Mutating a nanobody against a Brevibacillus YolD-like family protein

Target, a YolD-like family protein from Brevibacillus: MASKIDDLFAMKFMLPEHVAALAEHAYESTLVPRPVLEDDEMAEINRVICTSMNEDFAVTVRYWKETRRGYGEIRQMWGVVERVDTVRKQIKVANDAEFAWIDMRNITAVLA

Starting nanobody, numbered sequentially along the chain: QVQLQESGGGLVQAGGSLRLSCAASGITISTYQLAWYRQTPGKQRERIAIINSGGNPLYVDSVKGRFTISRDDAKNTMYLQMNSLIPEDTAVYYCNLFRYRFGTYTNFWGRGTQVTVSS

A model of the two together, with the target as the first chain:
């Protein structure tokens, strides 16, 4: 009873910087660290990428994107693998609307 | 027995339109990516359009804005609407179903249909 009233009172008089800190904490709690893949999962990912370029078909790439230190979001990109940059360890995936360079070390699945 | 049958090809004047159809039998297309390829004599087969199972299309630059790929999973059929045709579009057009899952590449081709665009 009293703690709920105190909570409402405290929220009503929060400084803007305190509100921003709470919002940042809430966002950070939705993030995940980089997933760790088994060797056979990584081999399958590489095999699908290579096969897609040889056979000229499109793929859906699921990948982790770091948005905070050590933590990030799982995203998806559908398109054609146009290039593989072995020096930077990235692939370029493009569709009619957009393109993205995706770090191969962050790829969690490739579907077609 | 899986079969893909193209139809709708033929002779058309430059600037004209054609609609190609590809009807599938012996397989349900709903989980497959669908594509149209074309081939002119002496050249490699070229993929010109893809549509994924979610209905999102992708085109090569030479056909963007002129061609539209679509699918009707209920009729087990895909289509290619070809507008503003030019003589360079003359080729044999092939429909293609493909899926890659767990190291298995499943791939089916139609027999092809001739499209000839005259000036």
């Amino acid at each position: 009873m009293a703690s709920k009233i105190d909570d409402l009172f405290a929220m009503k008089f929060m400084l803007p910087e305190h509100v921003a800190a709470l919002a940042e904490h809430a966002y950070e709690s939705t993030l995940v660290p980089r997933p760790v893949l088994e060797d056979d999962e990584m081999a399958e990912i590489n095999r699908v990428i290579c096969t897609s370029m040889n056979e000229d078909f499109a793929v859906t790439v699921r990948y982790w994107k770091e948005t905070r230190r050590g933590y990030g979001e799982i995203r998806q990109m559908w398109g054609v693998v146009e290039r593989v940059d072995t020096v930077r360890k990235q692939i370029k995936v493009a569709n009619d609307a957009e393109f993205a360079w995706i770090d191969m070390r962050n790829i969690t699945a490739v579907l077609a | 027995q899986v079969q893909l049958q193209e139809s709708g090809g033929g002779l058309v004047q430059a600037g004209g339109s054609l609609r190609l159809s590809c009807a599938a039998s012996g397989i349900t297309i709903s989980t497959y990516q669908l594509a149209w390829y074309r081939q002119t004599p002496g050249k490699q087969r070229e993929r010109i359009a893809i549509i994924n199972s979610g209905g999102n299309p992708l085109y090569v630059d030479s056909v963007k804005g002129r061609f539209t790929i679509s699918r009707d999973d209920a009729k087990n059929t895909m289509y290619l609407q070809m507008n503003s045709l030019i003589p360079e579009d003359t080729a044999v057009y092939y429909c293609n179903l493909f899926r890659y899952r767990f190291g298995t590449y499943t791939n089916f081709w139609g027999r092809g249909t001739q499209v000839t665009v005259s000036s």

All structures and binding outcomes here are predicted by computation, and none is measured.

1. Q: The starting nanobody is the first parent sequence. In its CDR3, the G103 backbone hydrogen-bonds to target E44 and Y105 lies against target E55. What does G103D/Y105F do?

A: Predicted affinity decreases sharply, and no reliable complex emerges. Aspartate may repel target E44 or restrict a backbone that needs glycine's flexibility, but its effect cannot be separated from losing the tyrosine hydroxyl.

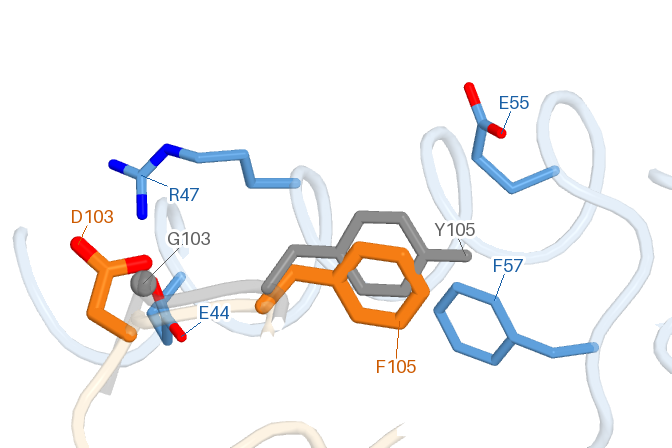
G103D/Y105F near target E44, R47, E55 and F57, with old side chains gray, new ones orange and target residues blue. The close-ups each come from a single predicted structure, whose polar contacts are dashed; the text goes by what most predictions agree on, which may be fewer bonds.

2. Q: Binder F98 touches target F57, while G103 and Y105 meet target E44 and E55. How does F98V/G103S/Y105T fare?

A: Predicted affinity decreases greatly, leaving the nanobody's placement uncertain. Removing two aromatic rings and a glycine together may cost CDR3 both contact surface and shape.

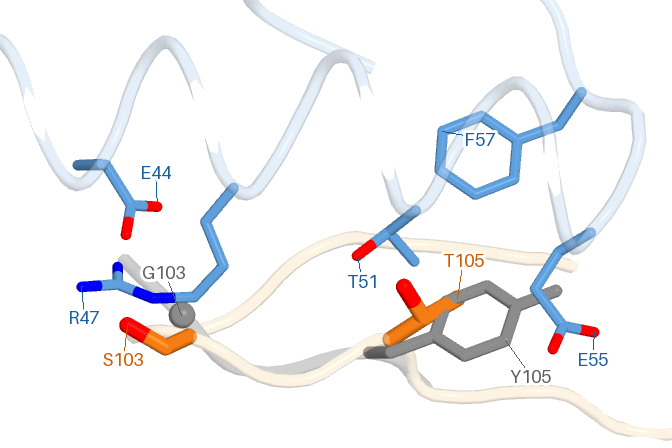
G103S/Y105T near target E44, R47, T51, E55 and F57.

3. Q: P57 in CDR2 grazes target W78 and D96, and F102 in CDR3 grazes target E44. What follows from P57K/F102A?

A: Predicted affinity increases, and this design becomes the parent sequence. Both new residues remain peripheral, but binder Q33 gains a hydrogen bond to target W78, and binder Y100 pairs backbones with target A112. The benefit may therefore be indirect, through how the loops settle.

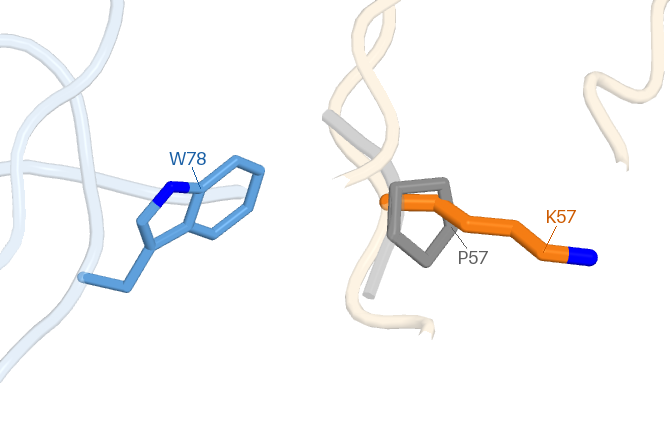
P57K beside target W78.

4. Q: T31 in CDR1 has no lasting target contact, and binder K57 brushes target W78 and D96. What is the effect of T31D/K57P?

A: Predicted affinity decreases steeply, with no dependable binding mode. Restoring proline may undo the previous gain, but the starting nanobody docks with P57, so D31 or the combination with A102 probably matters too.

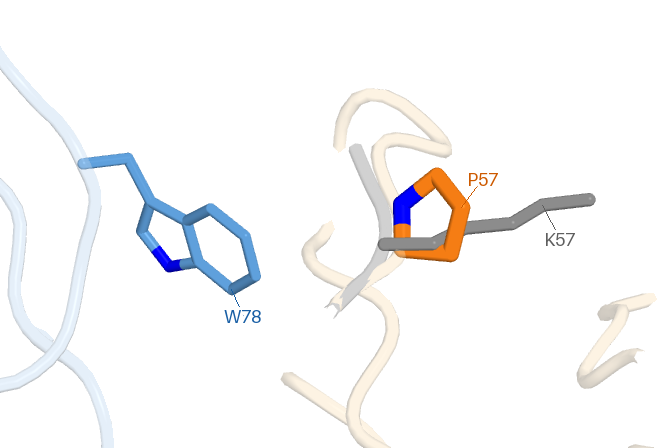
K57P beside target W78.

5. Q: Binder Q33 hydrogen-bonds to target W78 and the A58 backbone, and binder N52 rests against W78. How does Q33M/N52M compare?

A: Predicted affinity decreases greatly, and the complex becomes uncertain. Methionine cannot reproduce glutamine's hydrogen bonds, a plausible cost, though N52M may contribute.

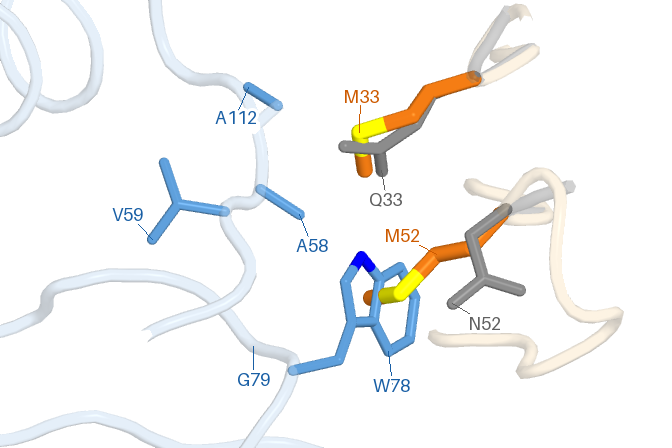
Q33M/N52M near target A58, W78 and G79.

6. Q: Binder A102 only skims target E44. What does A102V do?

A: Predicted affinity is essentially unchanged, and the parent sequence keeps alanine. Valine skims E44 just as lightly, suggesting that this side chain adds little to the interface.

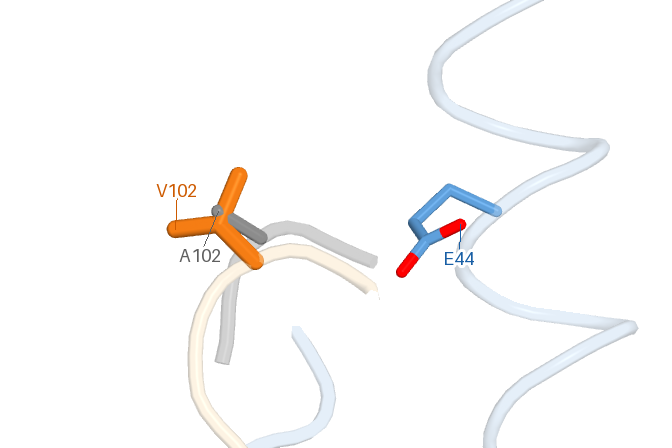
A102V beside target E44.

7. Q: Binder G103 bonds to target E44 through its backbone, and Y105 now lies against target E55 and F57. What comes of G103L/Y105S?

A: There is a large decrease in predicted affinity, with no trustworthy docking. Leucine may crowd the loop, while serine is probably too short to replace the ring's contacts.

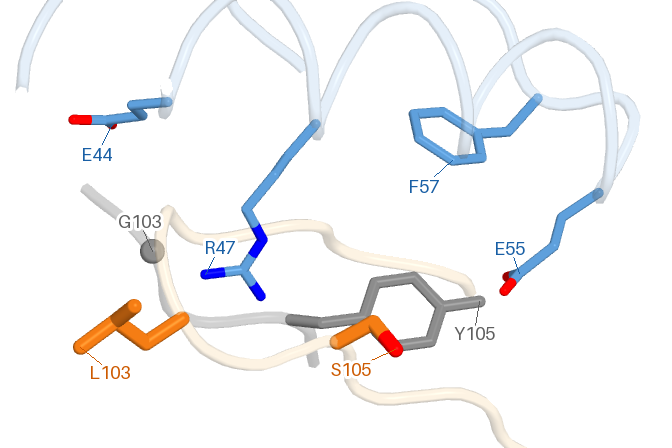
G103L/Y105S near target E44, R47, E55 and F57.

8. Q: L58 in CDR2 nestles against target W78, V80 and N95. How does L58D fare?

A: Predicted affinity decreases sharply from this mutation alone, and no convincing complex forms. Aspartate likely pays heavily for shedding water against a largely hydrophobic patch, and nearby target D96 may repel it.

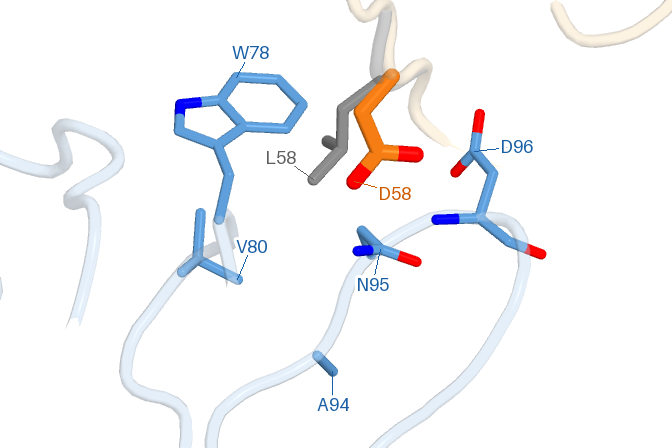
L58D among target W78, V80, N95 and D96.

9. Q: Binder I50 and L58 both touch target W78. Binder Y100 contacts target V48, T51 and F57 and pairs backbones with A112. What does I50L/L58F/Y100F do?

A: Predicted affinity decreases greatly, without a reliable placement. All three replacements are hydrophobic, so altered shape or the missing hydroxyl may be responsible. No single mutation can be blamed.

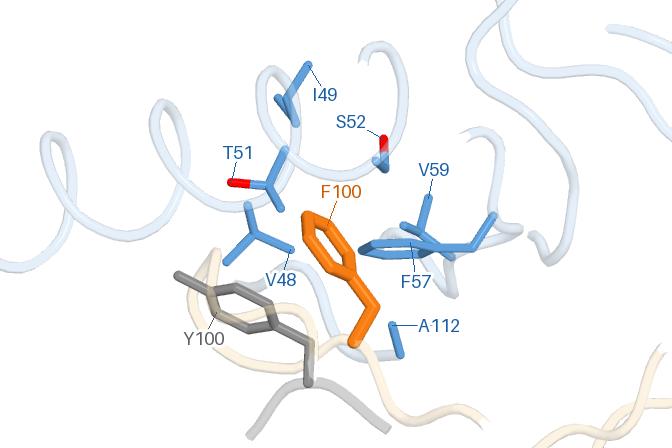
Y100F near target V48, T51, F57 and A112.

10. Q: The ring of binder Y105 covers target E55 and F57. What happens with Y105G?

A: Predicted affinity decreases. Glycine makes no lasting contact, and the hydrogen bonds from binder Q33 to target W78 and from binder Y100 to target A112 disappear. The ring probably helps seat the nanobody beyond its immediate neighbors.

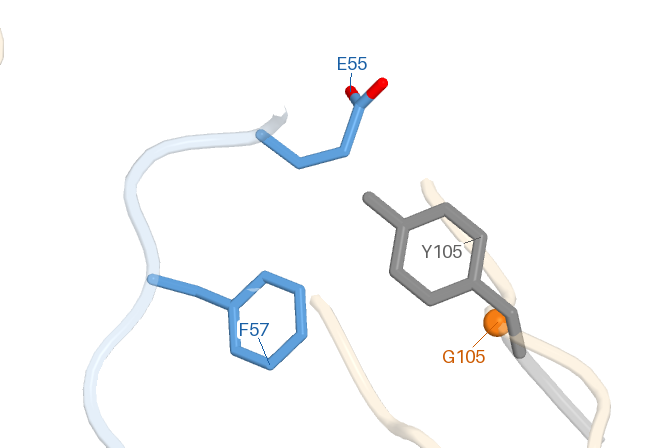
Y105G beside target E55 and F57.

11. Q: The backbone of Y59 in CDR2 hydrogen-bonds to target D96, while R101 in CDR3 just reaches target A112. How does Y59K/R101K compare?

A: Predicted affinity decreases steeply, and the binding mode is unresolved. The contacts do not explain this, since lysine could keep the backbone bond and would complement D96's charge.

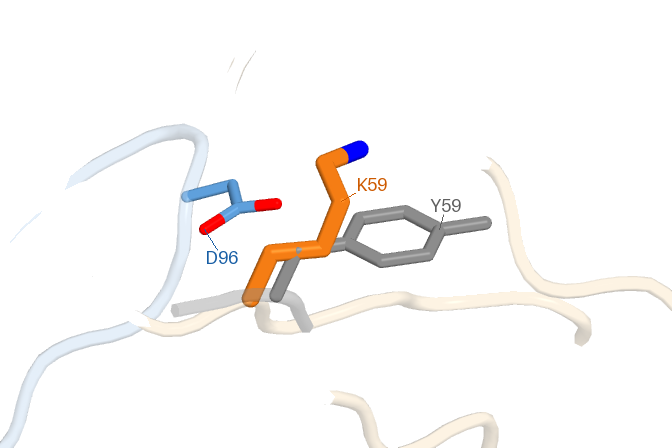
Y59K beside target D96.

12. Q: Binder Y59 bonds to target D96, F98 touches target F57, and Y105 spans target E55 and F57. What follows from Y59R/F98W/Y105R?

A: Predicted affinity decreases. R59 and R105 form salt bridges with target D96 and E55 respectively, and W98 touches target F57 and A112. However, binder Y100 loses contact with target T51 and F57. The new charge pairs apparently cannot offset the disturbed aromatic packing.

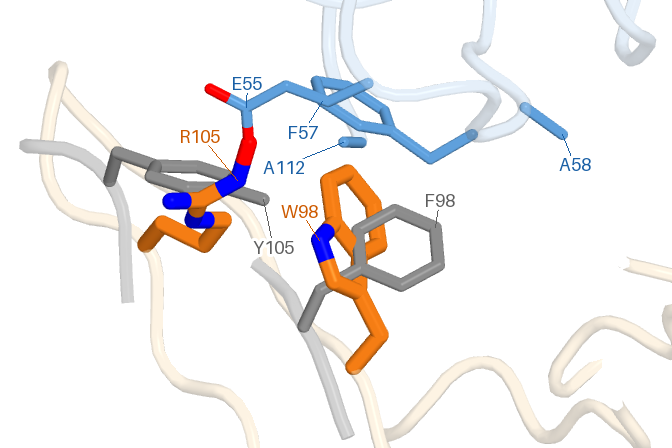
F98W/Y105R near target E55, F57, A58 and A112.

13. Q: Binder I50 leans on target W78, Y59 bonds to target D96, and A102 grazes target E44. What does I50V/Y59T/A102V do?

A: Predicted affinity decreases. V50 still meets W78 and T59 adds a hydrogen bond to D96, but binder L58 leaves target N95 and binder Y100 loses its bond to target A112. Since A102V alone is neutral, the smaller CDR2 side chains are the likelier cause.

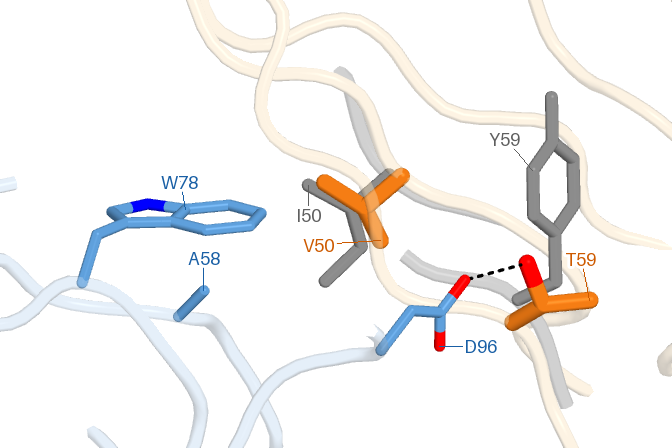
I50V/Y59T near target A58, W78 and D96.

14. Q: Binder L58 contacts target W78, V80 and N95, A102 brushes target E44, and N107 in CDR3 has no stable partner. How does L58I/A102F/N107K fare?

A: Predicted affinity increases, and all three mutations enter the parent sequence. I58 adds contact with target G79, while F102 has no steady contact. K107 forms a salt bridge and a hydrogen bond with target E55, to which binder Y105 also gains a hydrogen bond. Together these plausibly outweigh contacts lost by binder Q33 and Y100.

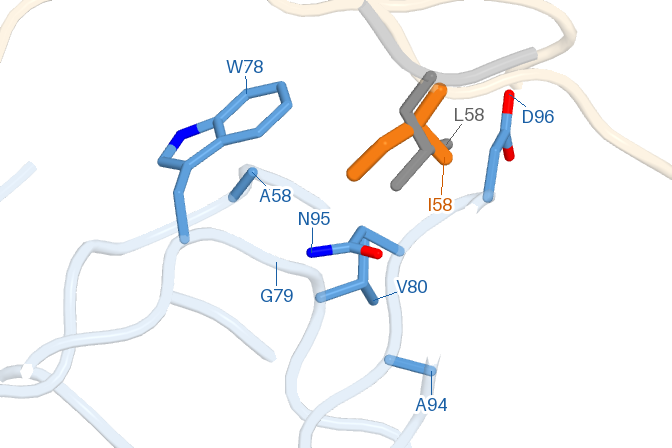
L58I among target W78, G79, V80 and N95.

15. Q: Binder F98 sits against target F57. What is the effect of F98V alone?

A: Predicted affinity increases, so V98 is carried forward. Valine still touches F57, binder Y100 regains target T51 and A112, and binder G103 regains its bond to target E44, although binder K107 loses a hydrogen bond. A smaller residue may let CDR3 settle closer. Design 2's loss thus probably reflects its other mutations or its different parent sequence.

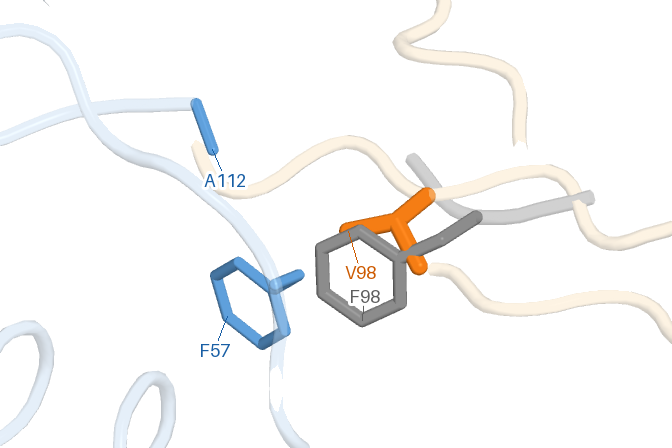
F98V near target F57 and A112.

16. Q: Binder N56 touches target W78, and the Y59 and G103 backbones bond to target D96 and E44. What comes of N56I/Y59E/G103I?

A: Predicted affinity decreases. I56 retains the W78 contact and E59 the backbone bond, but E59 puts a negative charge beside D96, and I103 touches E44 without hydrogen-bonding to it. Repulsion and the lost bond are both plausible costs.

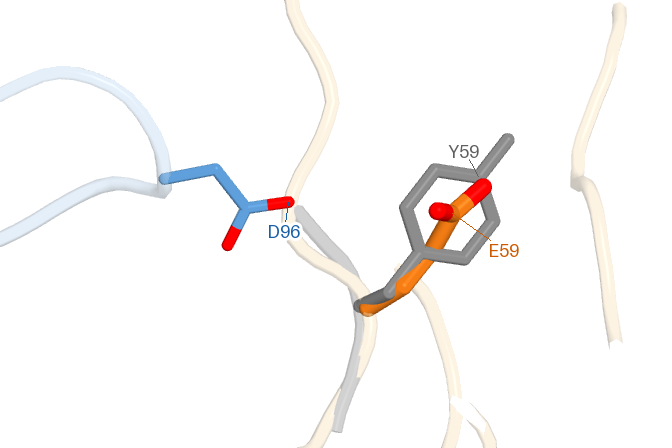
Y59E beside target D96.

17. Q: Binder N52 rests on target W78, with Y59 and G103 bonded to target D96 and E44. What does N52M/Y59W/G103S do?

A: Predicted affinity decreases greatly. The nanobody shifts, bringing M52 against target V36 and E38, while W59 loses steady contact and S103 only grazes E44. Framework Y37 and R47 lose contacts with target D56. The bulkier CDR2 residues may not fit the original site, though G103S could also contribute.

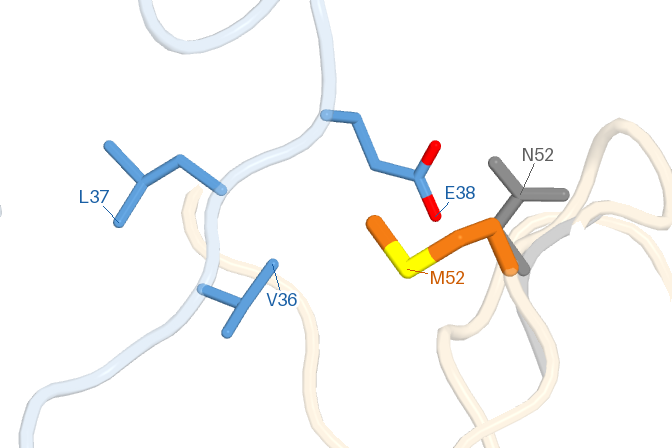
N52M near target V36, L37 and E38.

18. Q: L34 in CDR1 has no regular target contact, I58 meets target W78, G79 and N95, and V98 meets target F57. How does L34A/I58L/V98F compare?

A: Predicted affinity decreases sharply. L58 trades target G79 for V80, F98 still touches F57, and binder Q33 no longer packs against target A58. Reversing the favorable F98V probably hurts, and A34, still away from the target, may loosen the nanobody's core beside Q33.

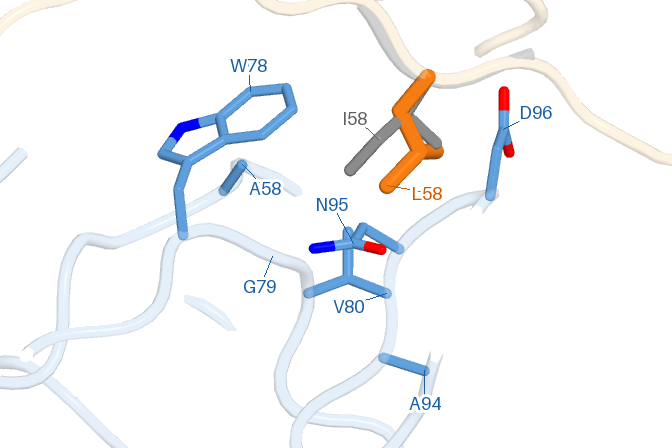
I58L among target W78, G79, V80 and N95.

19. Q: Binder Y59 bonds to target D96, and R99 skims target A112. Binder Y100 contacts target V48 and T51 and pairs backbones with A112. What follows from Y59H/R99K/Y100N?

A: Predicted affinity decreases. H59 adds a hydrogen bond to D96, but binder K64 loses its salt bridge there, and neither K99 nor N100 holds the target. Losing the ring against the target helix is a likely contributor.

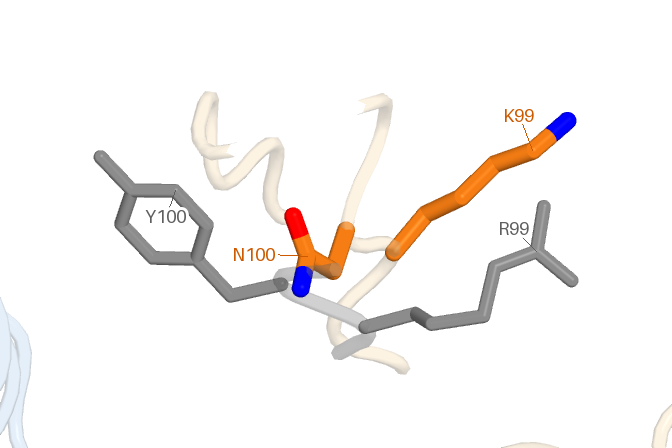
R99K/Y100N on the nanobody.

Design 15 is the best overall, with predicted affinity far above the start. Its net mutations are P57K/L58I/F98V/N107K: QVQLQESGGGLVQAGGSLRLSCAASGITISTYQLAWYRQTPGKQRERIAIINSGGNKIYVDSVKGRFTISRDDAKNTMYLQMNSLIPEDTAVYYCNLVRYRFGTYTKFWGRGTQVTVSS

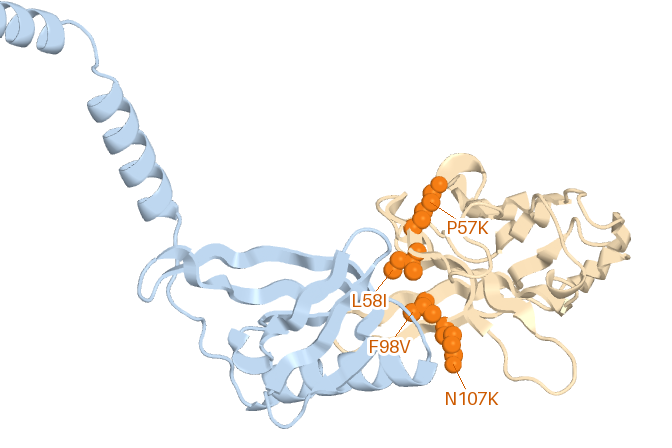
The final complex, with the target pale blue, the nanobody pale orange and side chains that differ from the start as orange spheres.

The predictions favor a binder that covers target W78 and its neighbors with aliphatic I50 and I58, flanked by N52 and N56, while Q33 hydrogen-bonds to the target A58 backbone. In CDR3 they favor compact V98 against target F57, tyrosine at 100 against target V48 and T51, tyrosine at 105 over target E55 and F57, and glycine at 103 for the backbone bond to target E44. Positive binder residues R47, K64 and K107 pair with target D56, D96 and E55 respectively. Binder K57, I58 and K107 are supported only in combination with other mutations, and position 102 appears tolerant.

The clearest things to avoid in the binder are a negative charge at 58 and removal of the ring at 105. Every design replacing Y59, Y100 or G103 also has lower predicted affinity, though always alongside other mutations. Extra salt bridges or hydrogen bonds do not guarantee a predicted gain when the surrounding packing is disturbed.